# A nanobody against an archaeal DUF2283 domain-containing protein

The starting design is a nanobody (VHH) that sits against the β-strands and adjoining loops of its target, a DUF2283 domain-containing protein from Archaea. All structures and binding outcomes described here come from computation, not measurement.

Target sequence: MEATVENVDKLDVAYDKQRDVLYISFGEPREADESKLTENDIVVRYRHGKVVGLTIISFSKRLPPEH

Starting nanobody: EVQLLESGGGLVQAGDSLRLSCAASGRTVSTFGMGWFRQAPGKEREFVAAISRRRGRTYYADSVKGRFTISRDNAKNTVYLQMNSLKPEDTAIYYCAALEDDDDALLFRARFYDYWGQGTQVTVSS

In silico complex, binder last:
């Protein structure tokens, strides 16, 4: 599968602690017009056929323990 | 107060069709992203289908794609799940749920939904 991704060298990151969701946007955050759930609870966000970001569900569960 | 009431479940044969209904009260269904989940005995509740709040975009689990269709009737304040070509592995309790958020990524996981129906049983015999 091939997808077009722009602005890969500029990331915008936002974390929703209440829902434990990490939002990664390629460039400035843009409204998505399509979303696709992939394996491991990562949602790919698209706008006009281009990947504009990733939504990482259960983000804290993917990190090593802080202690 | 938002309430969701599922109906339309039953016992059918493999290959049959059923239409599930989710009647909402308290608020209009157009103010929510709406989802259908199902739970077979001994398994976790799994995503089946969803329709987004603003744009009405539809999403389906791979296992039901092409067989199930989610739709929304705002005049009747009801969301439907049309289930065609039913298989024994579709046997489960089906739940309707409502999400008060525009983020379509949240539609895929049960823990993000704010309101839940009581469920309706669908049994598909071979």
């Amino acid at each position: 599968m091939e997808a077009t991704v722009e602005n890969v060298d500029k990331l915008d990151v936002a974390y929703d602690k209440q829902r434990d969701v990490l939002y990664i946007s390629f460039g400035e955050p843009r409204e998505a017009d399509e979303s696709k759930l992939t394996e491991n609870d990562i949602v790919v966000r698209y706008r006009h056929g281009k990947v504009v970001g990733l939504t990482i569900i259960s983000f804290s569960k993917r990190l090593p323990p802080e202690h | 107060e938002v309430q969701l009431l599922e109906s339309g479940g039953g016992l059918v044969q493999a290959g049959d069709s059923l239409r599930l209904s989710c009647a909402a009260s308290g608020r209009t269904v157009s103010t929510f992203g709406m989802g259908w989940f199902r739970q077979a005995p001994g398994k976790e509740r799994e995503f089946v289908a969803a329709i987004s709040r603003r744009r009405g975009r539809t999403y389906y689990a791979d296992s039901v794609k092409g067989r199930f269709t989610i739709s929304r009737d705002n005049a009747k304040n009801t969301v439907y799940l049309q289930m065609n070509s039913l298989k024994p592995e579709d046997t489960a309790i089906y739940y309707c749920a409502a999400l008060e958020d525009d983020d379509d990524a949240l539609l895929f996981r049960a823990r993000f939904y704010d309101y839940w129906g009581q469920g309706t049983q669908v049994t598909v015999s071979s």

Residues are numbered sequentially along each chain, not by an antibody scheme. In the binder's CDR2, Arg54 and Arg55 form salt bridges with target Glu31, Arg57 lies against target Asp33 and hydrogen-bonds to its backbone, and Tyr59 rests on target Ser35.

CDR3 supplies the rest. Its Ala105, Leu106, Phe108 and Phe112 cover a largely nonpolar surface formed by target Val21, Leu37, Val43, Thr55 and Ile57, along with Arg19. Binder Asp101 pairs with target Arg19, and binder Arg109 with target Asp41. Hydrogen bonds join binder Asp103 to target Tyr23, and binder Arg111 to target Ser58 and the Arg19 backbone.

Each mutant alters the binder and is compared with the parent sequence, the best design up to that point.

## p.Arg57Phe + p.Arg111Asn

With p.Arg57Phe + p.Arg111Asn, the modelled interface deteriorates. No reliable pose emerges, so the new contacts are unknown. Phenylalanine cannot reproduce the hydrogen bond from Arg57 to the target Asp33 backbone, and asparagine may be too short to reach target Ser58. Either change could be responsible.

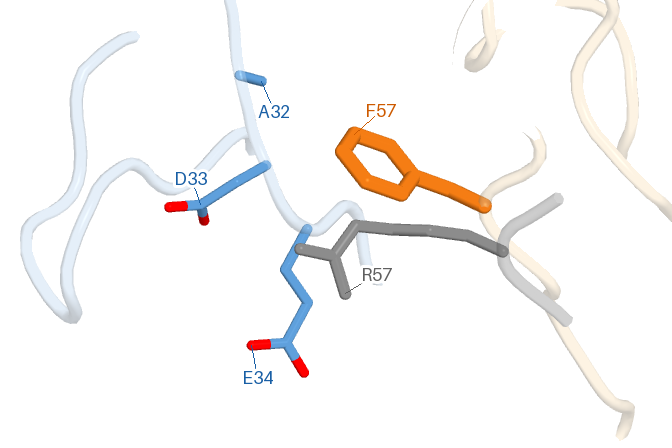
Binder p.Arg57Phe near target Ala32, Asp33 and Glu34, with the old side chain gray, the new one orange and target residues blue. These views use one predicted model apiece and draw its polar contacts as dashes; the description keeps to bonds found in a majority of the models.

## p.Ala105Ser + p.Phe112Leu

The modelled interface improves with p.Ala105Ser + p.Phe112Leu. Ser105 keeps alanine's contacts with target Val43 and Thr55, reaches Arg45 and hydrogen-bonds to Thr55, whose hydroxyl is a natural partner for a small polar residue. Leu112 retains target Ile57 but gives up Arg19 and Val21, and binder Leu106 now meets Val21. The credit cannot be divided, and both mutations enter the parent sequence.

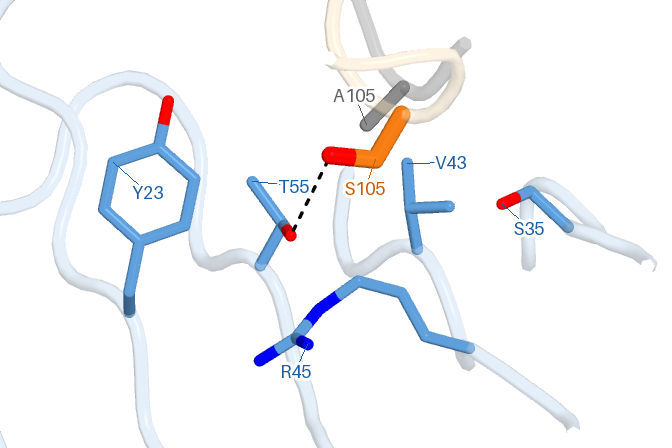
Binder p.Ala105Ser among target Val43, Arg45 and Thr55.

## p.Leu99Pro + p.Ser105Val + p.Phe108Met

Combining p.Leu99Pro + p.Ser105Val + p.Phe108Met makes the modelled interface deteriorate sharply. The complex has no dependable pose. Valine lacks the hydroxyl that bonds to target Thr55, and methionine replaces a rigid ring lying over target Ser35, Leu37 and Val43. Leu99 only grazes target Arg19, but proline there could reshape CDR3.

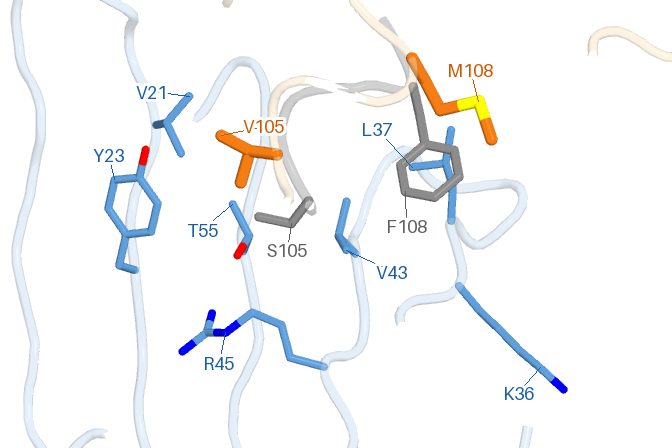
Binder p.Ser105Val and p.Phe108Met near target Leu37, Val43, Arg45 and Thr55.

## p.Leu112Pro

Under p.Leu112Pro alone, the modelled interface deteriorates greatly. Leu112 rests against target Ile57 in the parent, whereas the mutant cannot be placed with confidence. Proline shortens the side chain and constrains the backbone, and either effect might unsettle this part of CDR3.

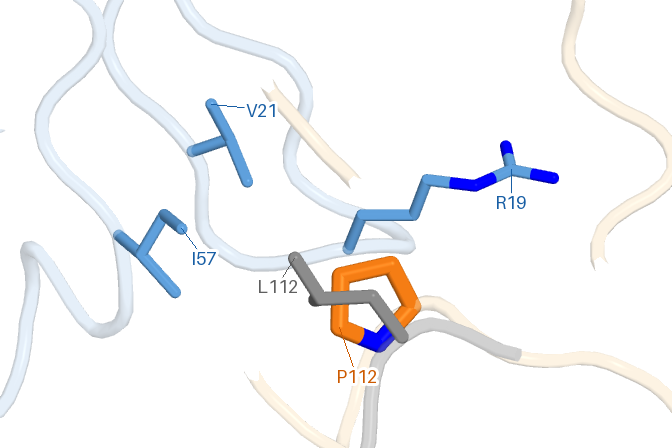
Binder p.Leu112Pro beside target Arg19, Val21 and Ile57.

## p.Leu112Val

The mutation p.Leu112Val causes the modelled interface to deteriorate markedly. Again the pose is uncertain. Valine is nonpolar like leucine, but shorter and branched next to the backbone. Hydrophobicity alone therefore seems insufficient opposite target Ile57, and reach or shape probably matters too.

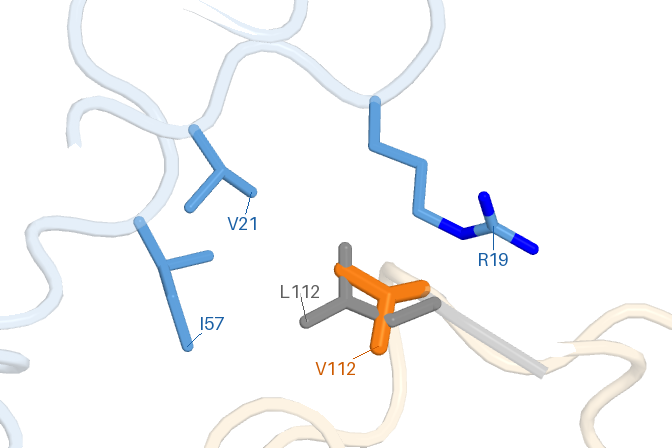
Binder p.Leu112Val facing target Arg19, Val21 and Ile57.

## p.Asp104Trp + p.Leu112Val

For p.Asp104Trp + p.Leu112Val, the modelled interface deteriorates severely. Tryptophan adds bulk where aspartate just brushes target Ser35, but no trustworthy pose shows where it goes. Val112 alone already produces a large loss, so this mutant says little about position 104.

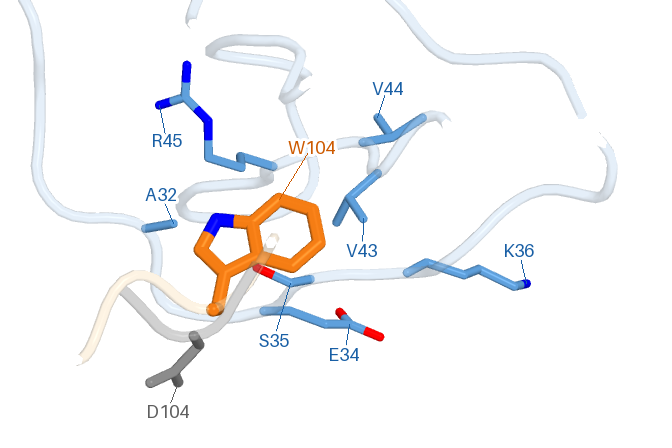
Binder p.Asp104Trp, laid onto the parent's pose, near target Glu34, Ser35, Lys36 and Val43.

## p.Arg55Gly

With p.Arg55Gly, the modelled interface improves. The salt bridge from this CDR2 position to target Glu31 disappears, glycine makes no lasting contact, and binder Arg57 loses its hydrogen bond to the target Asp33 backbone. The contacts do not explain the gain. Binder Arg54 still pairs with Glu31, so the neighbouring charge may be redundant, or glycine may relax the loop. Gly55 is carried forward.

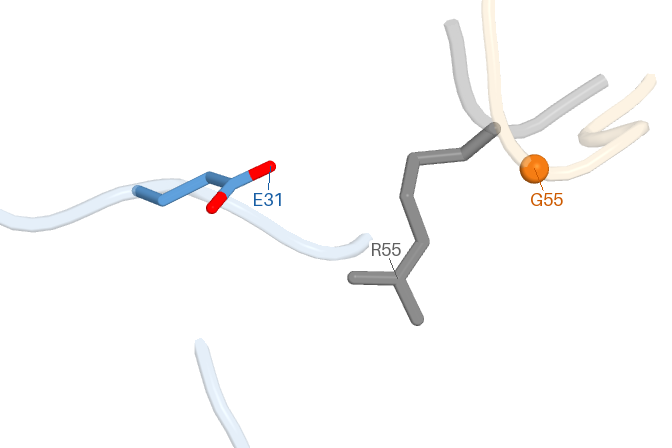
Binder p.Arg55Gly opposite target Glu31.

## p.Asp101Ser + p.Arg111Gln

The pair p.Asp101Ser + p.Arg111Gln improves the modelled interface. Ser101 gives up the salt bridge to target Arg19 and only skims that residue. Gln111 keeps the hydrogen bond to target Ser58 but loses the one to the Arg19 backbone. These losses offer no direct explanation, although neutral residues may cost less to strip of water than charged ones. Both mutations join the parent sequence.

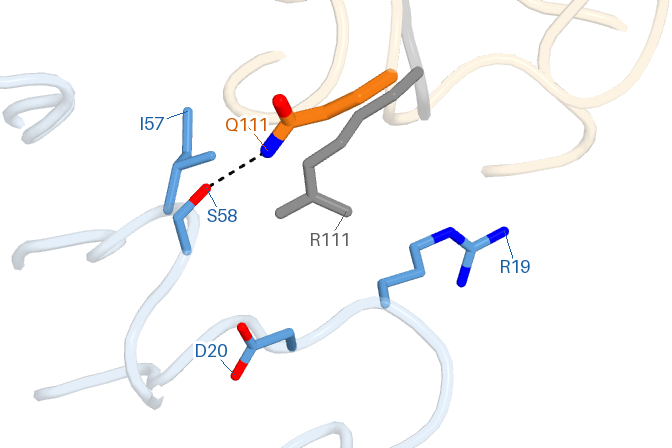
Binder p.Arg111Gln near target Arg19, Ile57 and Ser58.

## p.Leu112Met + p.Asp114Tyr

The modelled interface deteriorates substantially with p.Leu112Met + p.Asp114Tyr. No convincing pose is found. Flexible methionine may fit target Ile57 less well than leucine, while tyrosine removes a negative charge in marginal contact with target Arg19. Their effects cannot be separated.

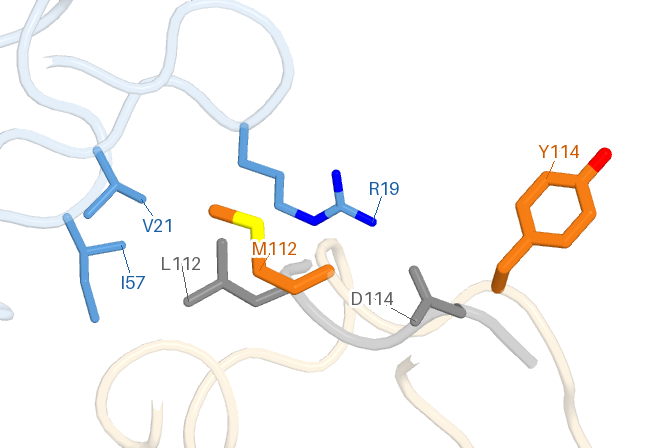
Binder p.Leu112Met and p.Asp114Tyr around target Arg19, Val21 and Ile57.

## p.Tyr59Leu

On its own, p.Tyr59Leu makes the modelled interface deteriorate strongly. Tyrosine lies against target Ser35, whereas leucine finds no stable partner. Binder Leu106 also leaves target Arg19, and new hydrogen bonds, from binder Arg57 to the target Ala32 backbone and from the binder Glu100 backbone to Arg19, do not compensate. The broad tyrosine ring may help seat the whole binder on the strand.

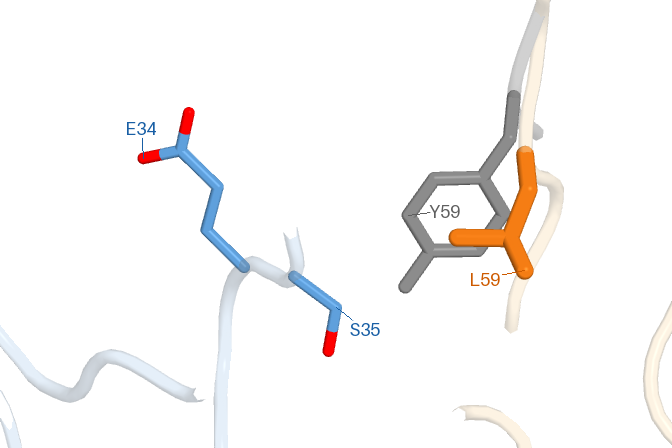
Binder p.Tyr59Leu beside target Glu34 and Ser35.

## p.Thr31Ser + p.Ser101Ala + p.Arg109Lys

Together, p.Thr31Ser + p.Ser101Ala + p.Arg109Lys improve the modelled interface. Binder position 31, in CDR1, has no persistent contact before or after, and Ala101 skims target Arg19 as serine did. Lys109 preserves the salt bridge to target Asp41 and the contact with Ile57, while letting go of Leu37. The binder Glu100 backbone gains a hydrogen bond to Arg19, which may contribute. No mutation is isolated, and all three pass into the parent sequence.

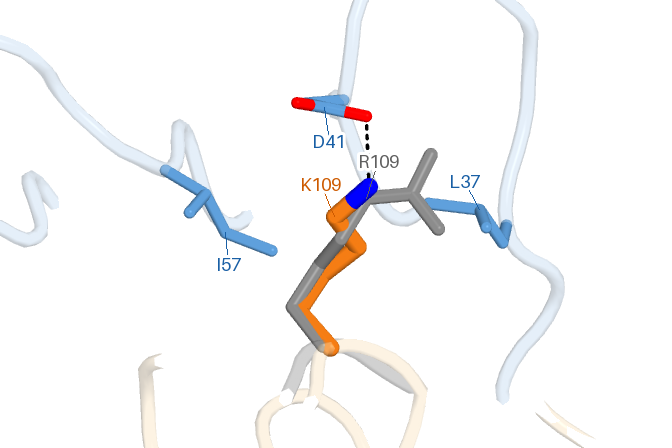
Binder p.Arg109Lys among target Leu37, Asp41 and Ile57.

## p.Asp104Trp + p.Ser105Arg

With p.Asp104Trp + p.Ser105Arg, the modelled interface deteriorates steeply. The mutant has no credible pose. Ser105 fits among target Val43, Arg45 and Thr55, where arginine would bring much more bulk and a positive charge close to Arg45. Crowding and repulsion are plausible, though Trp104 near target Ser35 may also be involved.

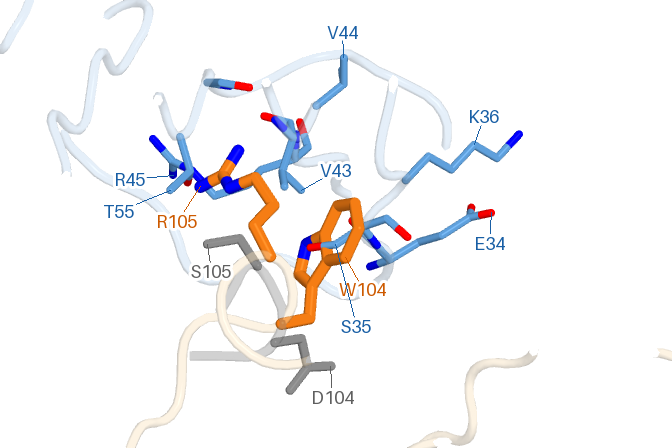
Binder p.Ser105Arg and p.Asp104Trp, laid onto the parent's pose, near target Ser35, Val43, Arg45 and Thr55.

## p.Arg54Lys + p.Tyr59Leu + p.Asp103Glu

A large deterioration of the modelled interface follows p.Arg54Lys + p.Tyr59Leu + p.Asp103Glu. Lys54 keeps its charge but not the salt bridge to target Glu31, and the longer Glu103 touches target Tyr23 without the hydrogen bond. Leu59 hardly reaches target Ser35. Binder Lys109 gains target Leu37, while binder Leu106 loses Arg19. Leu59 is costly by itself, so the price of the two conservative changes is unknown.

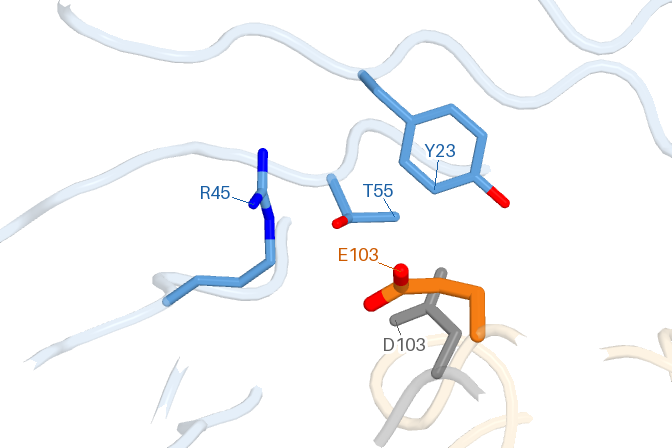
Binder p.Asp103Glu near target Tyr23, Arg45 and Thr55.

## p.Arg54Pro + p.Tyr59His + p.Leu112Trp

The modelled interface deteriorates heavily under p.Arg54Pro + p.Tyr59His + p.Leu112Trp. Pro54 abandons target Glu31, although His59 maintains contact with Ser35. Trp112 spreads over target Arg19, Val21 and Ile57, and binder Phe108 gains target Lys36. However, binder Ser105 loses target Arg45, binder Leu106 loses Val21, and the hydrogen bond from the binder Glu100 backbone to Arg19 goes. The large ring may displace its neighbours, but the missing salt bridge could matter as much.

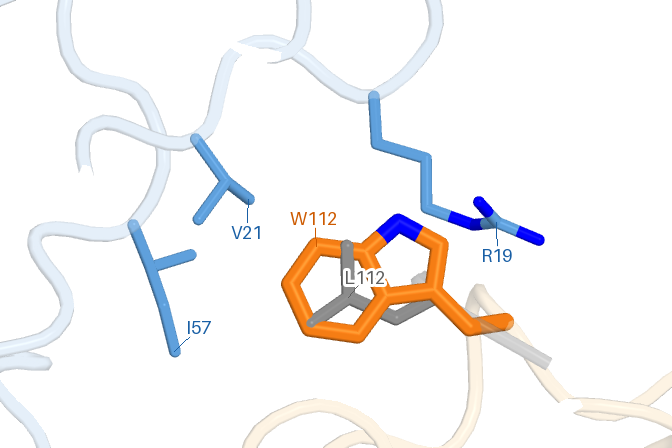
Binder p.Leu112Trp against target Arg19, Val21 and Ile57.

## p.Lys109Ala + p.Leu112Phe

For p.Lys109Ala + p.Leu112Phe, the modelled interface deteriorates considerably. Ala109 cannot pair with target Asp41 and scarcely meets Ile57. Phe112 regains target Arg19 and Val21, while binder Glu100, Ser105 and Leu106 lose the same contacts as in the Trp112 mutant. This repetition suggests that an aromatic ring here competes with the rest of CDR3, though its cost cannot be separated from that of removing the charge.

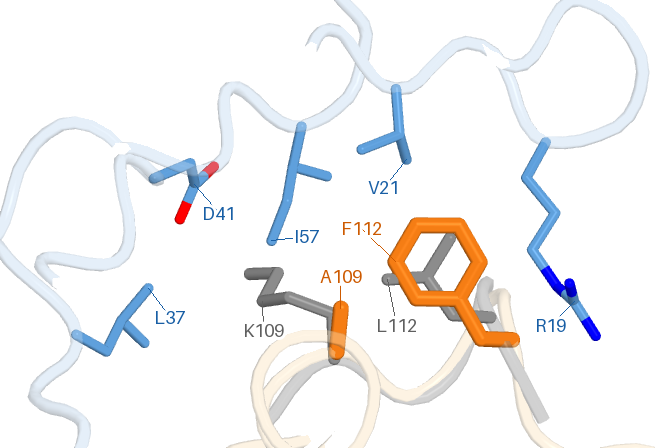
Binder p.Leu112Phe and p.Lys109Ala near target Arg19, Val21, Asp41 and Ile57.

## p.Asp104Leu + p.Phe108Val

Introducing p.Asp104Leu + p.Phe108Val makes the modelled interface deteriorate sharply. The pose is unresolved. Valine is probably too small to span target Ser35, Leu37 and Val43 as phenylalanine does. Asp104 has little target contact but might support the loop's shape, so Leu104 may share the responsibility.

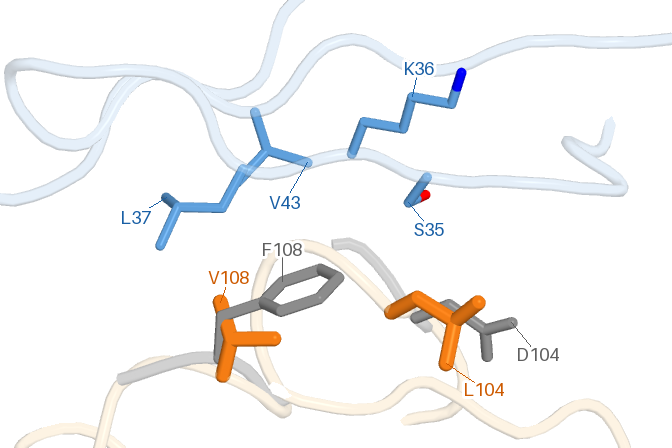
Binder p.Phe108Val and p.Asp104Leu, laid onto the parent's pose, near target Ser35, Leu37 and Val43.

## p.Tyr59Asn + p.Leu99Phe

With p.Tyr59Asn + p.Leu99Phe, the modelled interface deteriorates greatly. Asn59 retains only a glancing contact with target Ser35, and Phe99 engages target Arg19 no more than leucine did. The loss of tyrosine is the likelier cause, given the result with Leu59 alone, but it is not isolated here.

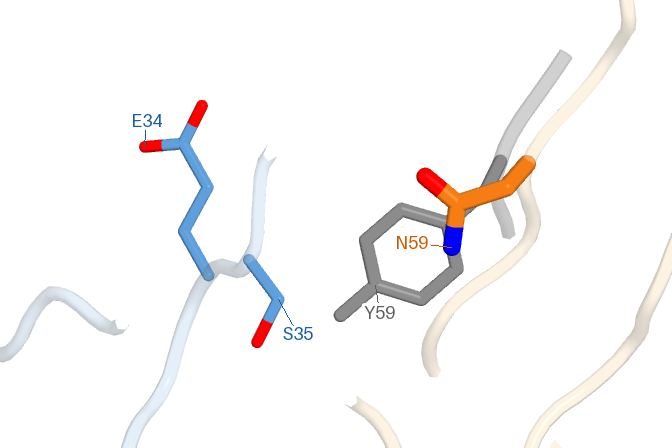
Binder p.Tyr59Asn beside target Glu34 and Ser35.

## The final design

The best design carries p.Thr31Ser + p.Arg55Gly + p.Asp101Ala + p.Ala105Ser + p.Arg109Lys + p.Arg111Gln + p.Phe112Leu relative to the start. Its modelled interface is greatly improved and is predicted with confidence.

Final nanobody: EVQLLESGGGLVQAGDSLRLSCAASGRTVSSFGMGWFRQAPGKEREFVAAISRRGGRTYYADSVKGRFTISRDNAKNTVYLQMNSLKPEDTAIYYCAALEADDDSLLFKAQLYDYWGQGTQVTVSS

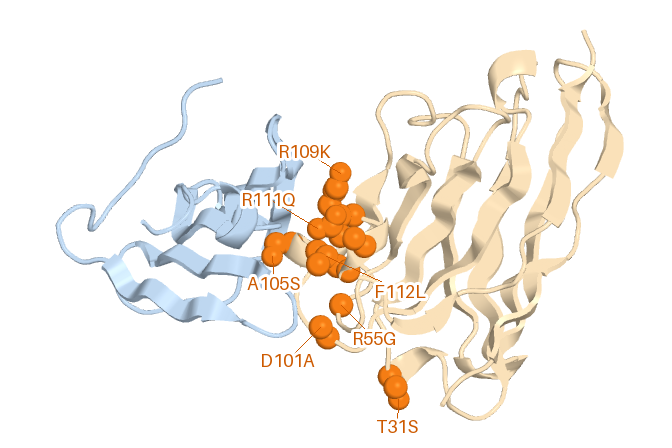
The whole final complex, with the target pale blue, the binder pale orange and side chains that differ from the start as orange spheres.

## What this target wants from a binder

The predictions favor a closely fitted CDR3 over the target's strands. Binder Leu106 covers target Arg19 and Val21, the Phe108 ring spans Ser35, Leu37 and Val43, and Leu112 meets Ile57. At binder position 105, they favor a small side chain, with serine able to hydrogen-bond to target Thr55. In CDR2, they favor Tyr59 against target Ser35, while Arg57 stays against Asp33.

The favored polar contacts join binder Arg54 to target Glu31, Asp103 to Tyr23, Lys109 to Asp41, Gln111 to Ser58 and the Glu100 backbone to Arg19. More salt bridges are not automatically better, since the preferred design has small, uncharged residues at binder positions 55 and 101.

The clearest changes to avoid, each unfavorable in isolation, are proline or valine at binder position 112 and leucine at 59. The predictions also disfavor, though only in combinations, bulk at 104 or 105, replacing Phe108, methionine or an aromatic ring at 112, and losing the salt bridge at 54 or 109.